Fitting a small helical binder to an SIS domain

How do you cover a protein surface where greasy side chains sit right beside amides, acids and exposed backbone? Hydrophobic groups gain from being buried, but polar groups pay for losing their water unless the binder offers them new partners. That is the problem at this site on an SIS domain-containing protein from Desulfuromonas sp.

The target sequence is: MIHDKVVRAAEDQKVLLNEILVTHAESFQAFARDVVKSFNNDGRLIVVGSGTLGAVANLVANLFSHRLSIDRPMLPAISLCQNAVLGTALASDGQSDQYFVRQLRTLARPEDVLLVFDDLRHDAAIREAIQFARSLECTVGNICLCTDNADGEPDYLFCFPQVSQARGIEAAVFLGSLLCELVEGELFGI

The starting design, a 66-residue minibinder, is: MSEGERLLAELERRYLGTSPWLIREMIRSLAADPDIPDDELARRARRILRHAEESQAERERKAARR

Predicted starting complex, target first:
């Protein structure tokens, strides 16, 4: 029945989120505390995402910059997924791998935190970004929709169990908004 | 002077001129709210003070390594 598929989608998401949080809750809270430490040391949250997850990166940066849980000052987050002209120009040069690193090279500092949304195992642009941020001693957190490798050796790896793309995208949004909630809670005491 | 007012005054005196941007904004935002109850003012001021002290300690550690 069509209604069974609708209900199953909700149950699948509940199961997925439980599995992610059972595995990663402590390290995710530690990552949130590192974001707070960064903000309290003139750092910024820099967000990147592979493919469609660039939209999640944009959403998450906006939650920090606008507000989520309370009316508060903007929090310093930026997404590197918003320059379509750079993206197409680098693609024309056969240099799509450089899309994030080029931007990081001009703006990233050791105080910054890189947040990655990755759904591809061997996305060279993501690997290059992580490697570069690590070379600057930035803290790197990777929310990975695949069960796979920590390309670029992030400080935090939040791999999902195997899931459909739809459930994975929803869980990525959940973790991104949860990160913002945790950071707001620590900074403003809610 | 109430506890909240005393803590805010300490934040302004010690940290408003020297802290990272976000900490300065948190202090300014707290100071700009005239309707905040004193117990909430004190609670929020203590939290900002902890962040400011941790930030200052980290900056001092970095300076000492040079």
């Amino acid at each position: 029945m069509i209604h069974d598929k609708v209900v199953r989608a909700a149950e699948d998401q509940k199961v997925l989120l439980n599995e992610i949080l059972v595995t990663h809750a402590e390290s995710f809270q530690a990552f949130a505390r590192d974001v707070v430490k960064s903000f309290n040391n003139d750092g910024r949250l820099i967000v990147v995402g592979s493919g469609t997850l660039g939209a999640v990166a944009n959403l998450v940066a906006n939650l920090f910059s606008h507000r989520l849980s309370i009316d508060r000052p903007m929090l310093p987050a930026i997404s590197l997924c918003q320059n379509a002209v750079l993206g197409t120009a680098l693609a024309s040069d056969g240099q799509s791998d450089q899309y994030f690193v080029r931007q990081l090279r001009t703006l990233a500092r050791p105080e910054d935190v890189l947040l990655v949304f990755d759904d591809l195992r061997h996305d060279a642009a993501i690997r290059e970004a992580i490697q570069f941020a690590r070379s600057l001693e930035c803290t790197v957190g990777n929310i990975c929709l695949c069960t796979d490798n920590a390309d670029g050796e992030p400080d935090y790896l939040f791999c999902f169990p195997q899931v459909s793309q739809a459930r994975g995208i929803e869980a990525a949004v959940f973790l991104g908004s949860l990160l913002c909630e945790l950071v707001e809670g620590e900074l403003f005491g809610i | 002077m109430s506890e909240g007012e005393r803590l805010l005054a300490e934040l302004e005196r010690r940290y408003l001129g020297t802290s990272p941007w976000l900490i300065r904004e948190m202090i300014r935002s707290l100071a700009a709210d005239p309707d905040i109850p004193d117990d909430e003012l004190a609670r929020r001021a203590r939290r900002i003070l902890r962040h400011a002290e941790e930030s200052q300690a980290e900056r001092e550690r970095k300076a000492a390594r040079r």

Every structure here is computed, and every effect on binding is a prediction model's judgment of the interface, not a measurement.

At the outset, the binder's second helix lays Leu22 and Met26 against a hydrophobic patch formed by the target's Phe39, Leu75, Leu187 and Phe188. Its third helix presents Arg47, Arg50 and His51 to the target's Glu186. Each variant is made from the best design so far, the incumbent, and compared with it.

The first variant, P20N, is about as likely to bind as the start, by the model. The binder's Pro20 sits in a loop, resting against the target's Asn40, Asn41 and Asp42. The asparagine version cannot be placed with confidence, so its contacts are unknown, and proline stays.

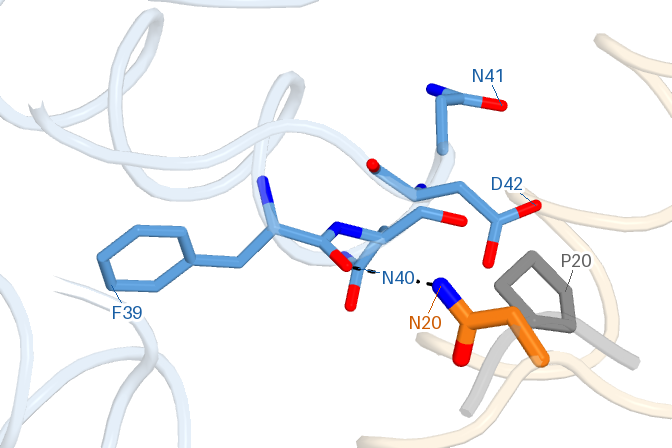
P20N beside the target's Phe39, Asn40, Asn41 and Asp42, with the old side chain in gray, the new one in orange and target residues in blue. In every panel, a dashed line is a polar contact in that particular model; the description keeps to bonds found in a majority of the models.

R47Y/E58D, both in the third helix, lowers the predicted chance of binding. The binder's Arg47 makes a salt bridge and a backbone hydrogen bond to the target's Glu186, while its Glu58 touches the target's Lys37. Losing the arginine's charge is a plausible cause, but the variant's position is uncertain and the two mutations cannot be separated.

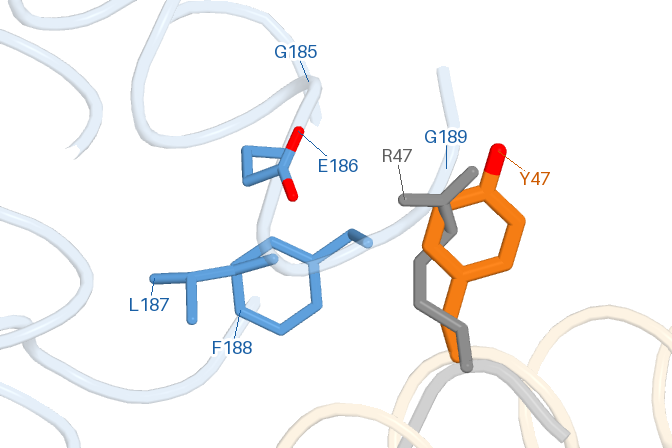
R47Y with target residues Gly185 through Gly189.

With E53R, the model's verdict hardly moves. This reverses a charge on the third helix, but neither side chain keeps up any contact with the target. The starting design remains the incumbent.

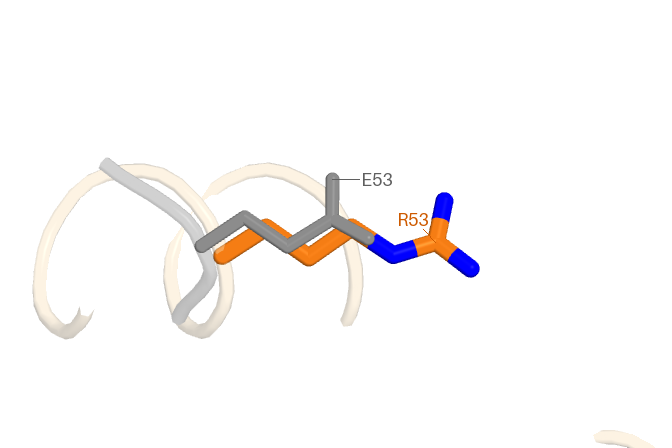
E53R, with no target residue near enough to draw.

R59Q also leaves the modelled prospects of binding level. Arginine and glutamine alike only graze the target's Asn41. Elsewhere the binder's Ser29 settles against the target's Pro73, to no evident benefit, and the mutation is dropped.

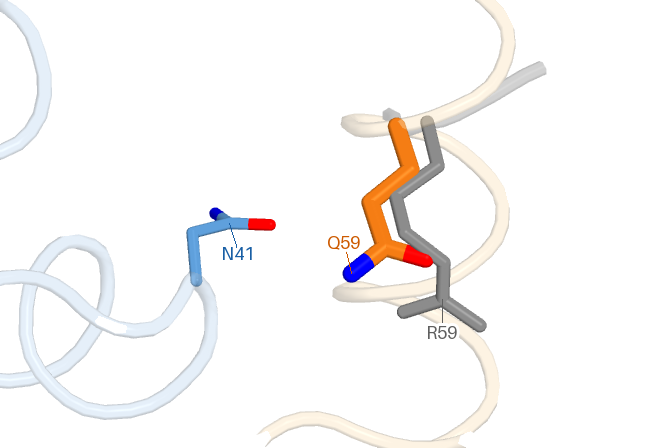
R59Q next to the target's Asn41.

M26F/R43I/R50K is less likely to bind, according to the model. In the incumbent, Met26 lies on the target's Leu187 and Phe188, Arg43 hydrogen-bonds to the backbone of the target's Gly189, and Arg50 pairs with its Glu186. A rigid ring may fit poorly where methionine bends, and isoleucine has no side-chain donor, but without a reliable structure the blame stays shared.

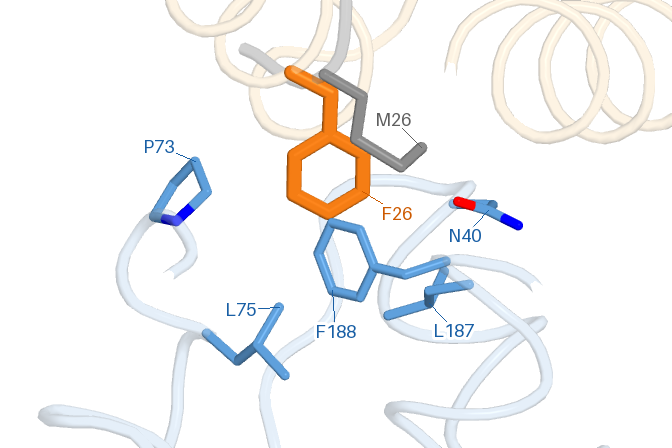
M26F among the target's Asn40, Pro73, Leu75, Leu187 and Phe188.

L22V/S29F, both in the second helix, is predicted to be more likely to bind. Leu22 touched the target's Phe39, Leu75 and Leu187, whereas the smaller valine meets Phe39 and Pro76. Ser29 only brushed the target's Pro73, but phenylalanine spreads across Asp71, Arg72, Pro73 and Phe188. The binder's Trp21 also gains contact with the target's Met74 and Pro76, while its Arg47 slips off Phe188. Broader coverage of the target's loop probably helps, though neither mutation is tested alone. This pair becomes the incumbent.

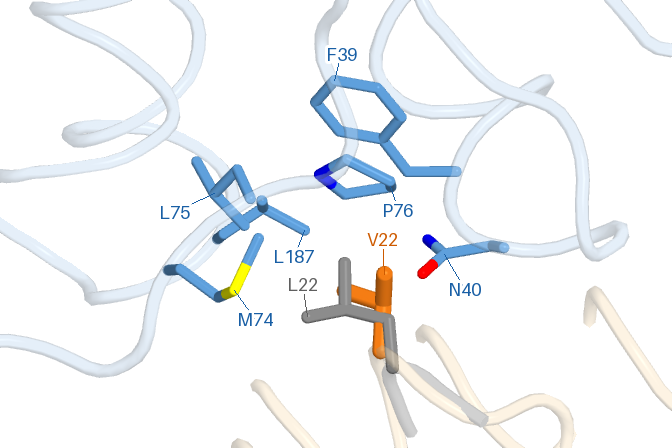
L22V with the target's Phe39, Asn40, Met74, Leu75, Pro76 and Leu187.

The model rates V22A/F29L/H51F far less likely to bind. The first two mutations shrink the side chains covering the target's Phe39 and its loop around Pro73. The third replaces a histidine that hydrogen-bonds to the target's Asn40 and Glu186 backbone with a ring that can do neither. Any of these could hurt, and no trustworthy arrangement emerges to say which.

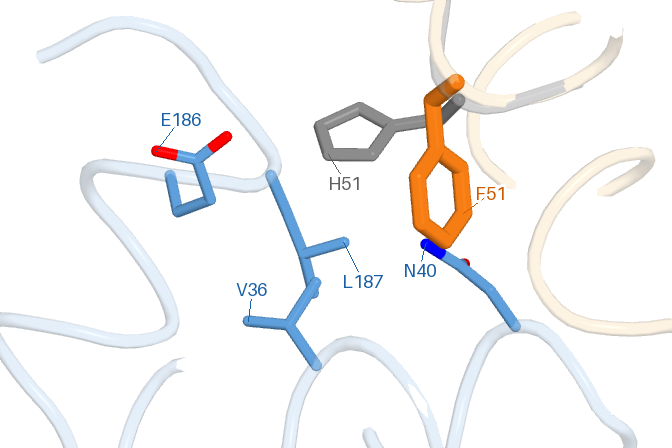
H51F, with the variant laid onto the earlier design's pose, near the target's Val36, Asn40, Glu186 and Leu187.

For R43Q/R47M, binding becomes less likely in the model. Gln43 preserves the arginine's hydrogen bond to the backbone of the target's Gly189. Met47 still touches Gly189 but gives up both the salt bridge and the backbone hydrogen bond to Glu186. That points toward position 47, although the pair also removes the positive charge at 43.

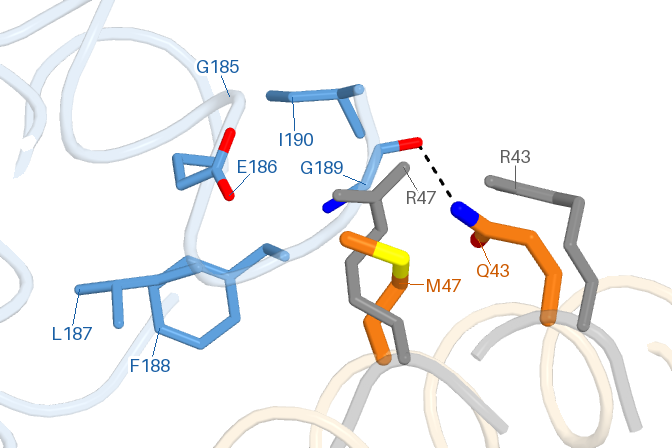
R43Q and R47M along target residues Gly185 through Ile190.

M26D/F29Y/E53R sharply reduces the predicted likelihood of binding, and the model cannot settle on how the proteins meet. Aspartate puts a charge where Met26 lay on the target's Leu187 and Phe188, and tyrosine adds a hydroxyl to the ring covering its Pro73. Burying an acid would be costly, but that is an inference from a triple mutant, whose third position had no lasting target contact.

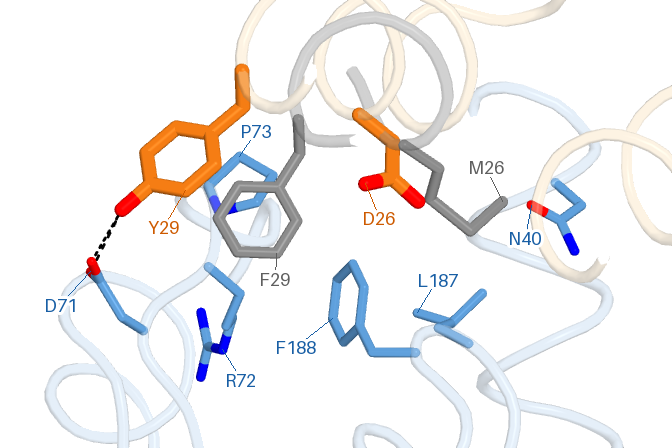
M26D and F29Y with the target's Asn40, Asp71, Arg72, Pro73, Leu187 and Phe188.

D39E makes no real difference to the prediction. It lengthens an acid on the binder's third helix that does not engage the target in either form, and the incumbent stands.

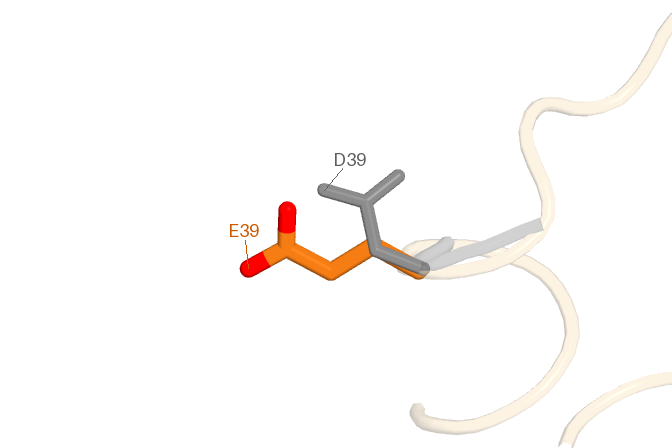
D39E, with no target residue within drawing range.

E53R by itself, now on the L22V/S29F background, is more likely to bind, by the model. Residue 53 still has no stable target contact, but other contacts rearrange. The binder's Arg44 gains a hydrogen bond to the backbone of the target's Phe188, and its Lys62 forms a salt bridge with the target's Glu111. Meanwhile the binder's Trp21 and Arg47 lose backbone hydrogen bonds to Asp42 and Glu186, respectively. The effect seems indirect and dependent on background, since the same mutation did nothing for the starting design. It is carried forward.

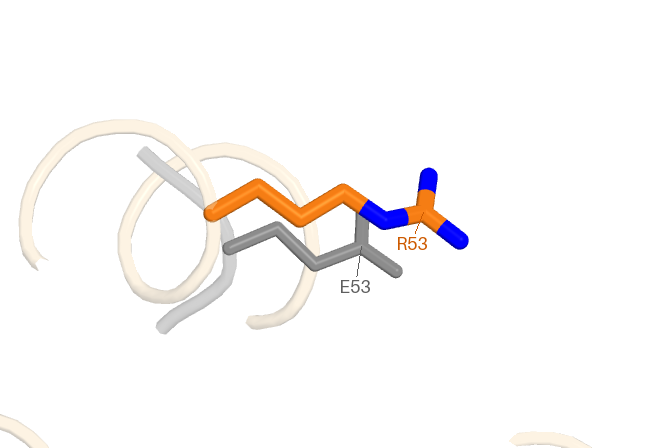
E53R, with no target residue close enough to show.

M26Q raises the computed likelihood of binding. Glutamine keeps methionine's packing against the target's Leu187 and Phe188 and adds a hydrogen bond to its Asn40. It seems to suit this boundary, being long enough to lie along the hydrophobic patch while offering an amide to the polar rim. The binder's Glu25 also reaches the target's Phe188, its Ser55 bonds to Asn41, and its Arg47 recovers the bond to the Glu186 backbone. This variant takes over as incumbent.

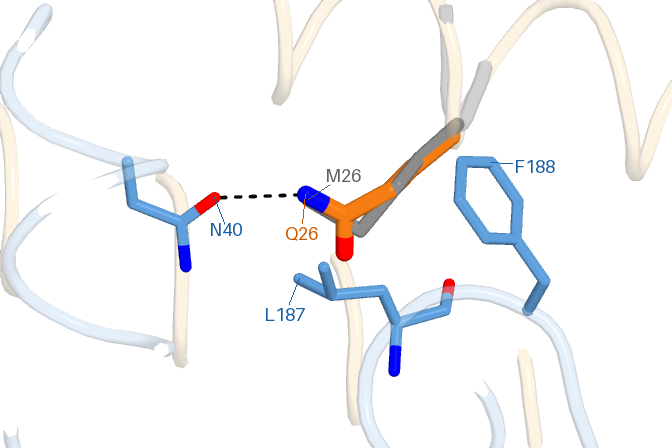
M26Q with the target's Asn40, Leu187 and Phe188.

After S2T, the design is about as likely to bind as before in the model's view. Neither serine nor threonine engages the target from the binder's N-terminal loop, and serine is retained.

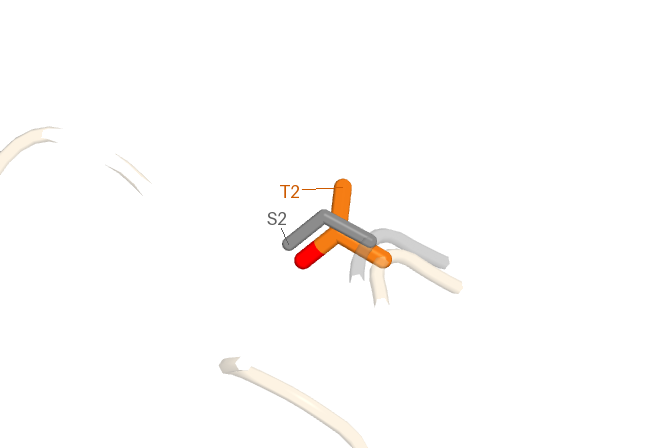
S2T, with no target residue nearby to draw.

L11A/E12Q/D33Q comes out as more likely to bind in the prediction. Positions 11 and 12 lie in the first helix and 33 in a loop, and none holds a contact with the target before or after. The binder's Arg47 even loses a hydrogen bond to the backbone of the target's Ile190. Removing two acids might suit a site bearing several carboxylates, but the contacts do not explain the gain. All three mutations enter the incumbent.

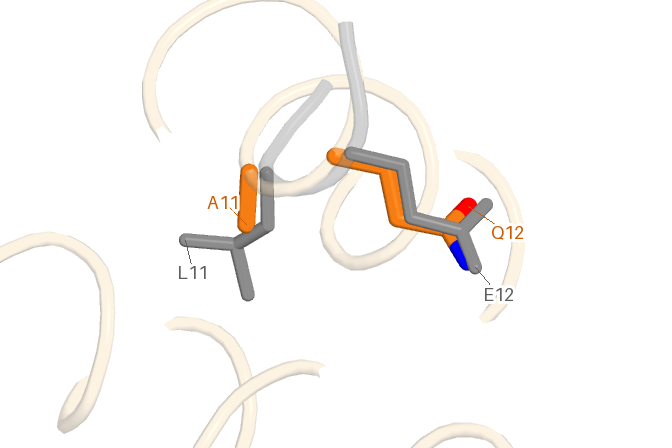
L11A and E12Q, with no target residue close enough to appear.

E58L leaves the predicted odds of binding essentially unchanged. The binder's Glu58 now rests on the target's Asn41, and leucine does the same. This contact apparently needs no charge, and glutamate stays.

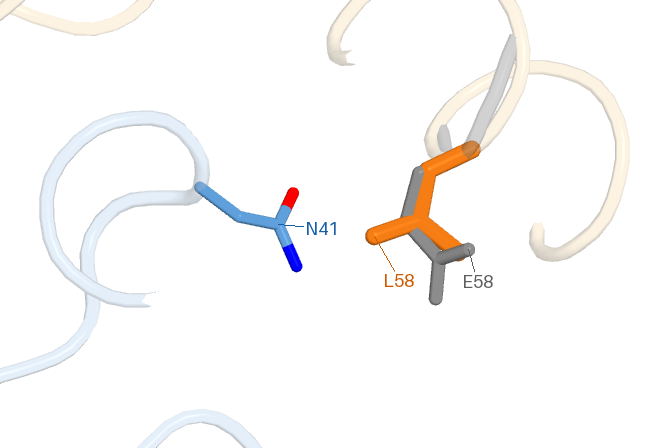
E58L beside the target's Asn41.

Q26N makes binding far less likely, by the model. Asparagine has the same amide on a chain one carbon shorter. It loses the hydrogen bond to the target's Asn40 and the packing on Leu187, bonding to the Leu187 backbone instead while still touching Phe188. The binder's Glu25 and Phe29 come off Phe188 and its Trp21 leaves Pro76, and new backbone bonds to the target's Asp42 and Gly189 do not compensate. Reach appears to matter here, so Gln26 remains.

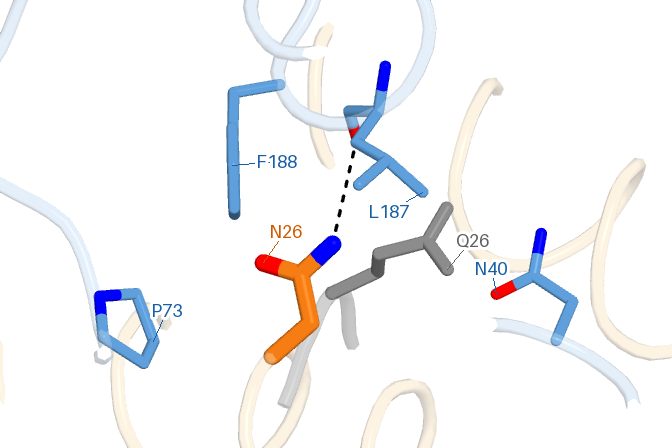
Q26N with the target's Asn40, Pro73, Leu187 and Phe188.

R47Y, this time alone, brings a large drop in the modelled chance of binding. The incumbent's Arg47 lies against the target's Glu186 and hydrogen-bonds to the backbone of Glu186 and Gly189, whereas tyrosine finds no lasting contact. The binder's Glu40 and Arg43 also let go of the target's Ile190. Carbonyls exposed at a helix end suit a flexible, positively charged donor, which would also explain why the earlier variants with tyrosine or methionine here fell behind.

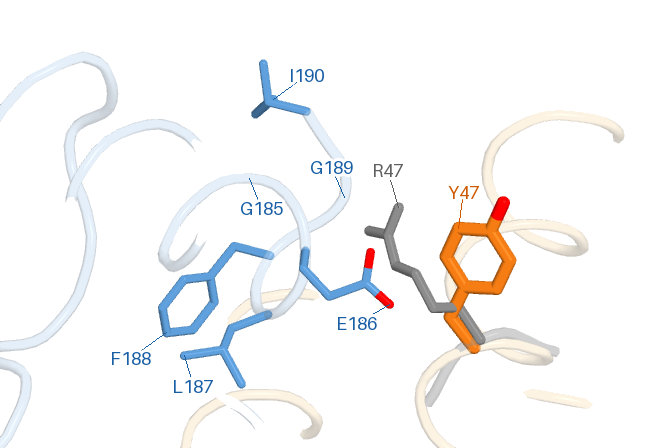
R47Y along target residues Gly185 through Ile190.

V22I is neither more nor less likely to bind, as far as the model can tell. Valine and isoleucine both contact the target's Phe39, Pro76 and Leu187. The extra carbon seems to be tolerated without adding anything, and valine is kept.

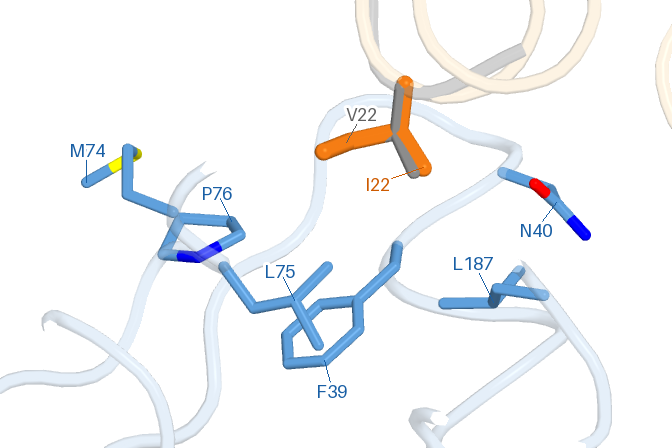
V22I with the target's Phe39, Asn40, Met74, Leu75, Pro76 and Leu187.

The best design overall therefore carries L11A/E12Q/L22V/M26Q/S29F/D33Q/E53R. By the model it is far more likely to bind than the start, and its interface is predicted with confidence.

Its sequence is: MSEGERLLAEAQRRYLGTSPWVIREQIRFLAAQPDIPDDELARRARRILRHARESQAERERKAARR

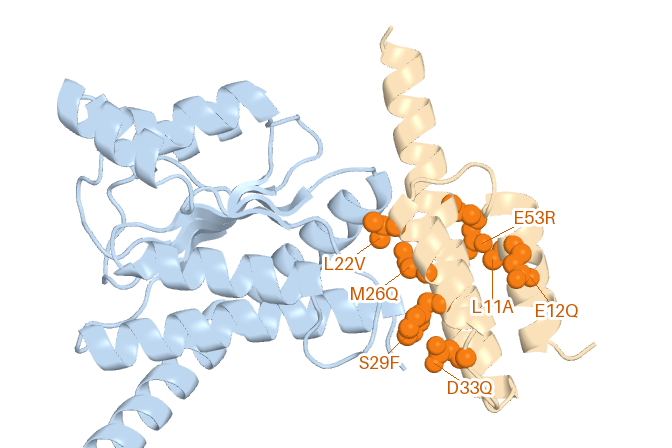
The whole final complex, with the target in pale blue, the binder in pale orange and side chains that differ from the start as orange spheres.

For this target, the predictions favor a second helix that covers the hydrophobic patch and its neighbouring loop. That means valine or isoleucine at binder position 22 against the target's Phe39, Pro76 and Leu187, with Trp21 on Met74 and Pro76 and Phe29 over Pro73 and Phe188, although the support for Phe29 comes only from combined mutations. At binder position 26 they favor glutamine, which can pack on the target's Leu187 and Phe188 while reaching its Asn40.

From the third helix, they favor hydrogen-bond donors and positive charge around the target's Glu186 and the backbone just beyond it. The binder's Arg47 has the clearest support, accompanied in the final model by Arg44, Arg50 and His51, with Lys62 meeting the target's Glu111. They argue against shortening residue 26 or replacing Arg47 with a ring and, less firmly, against an acid at 26 or hydrophobic side chains at 47 and 51. Away from the interface, mutations that make the binder less negative sometimes help, but they need checking in each new background.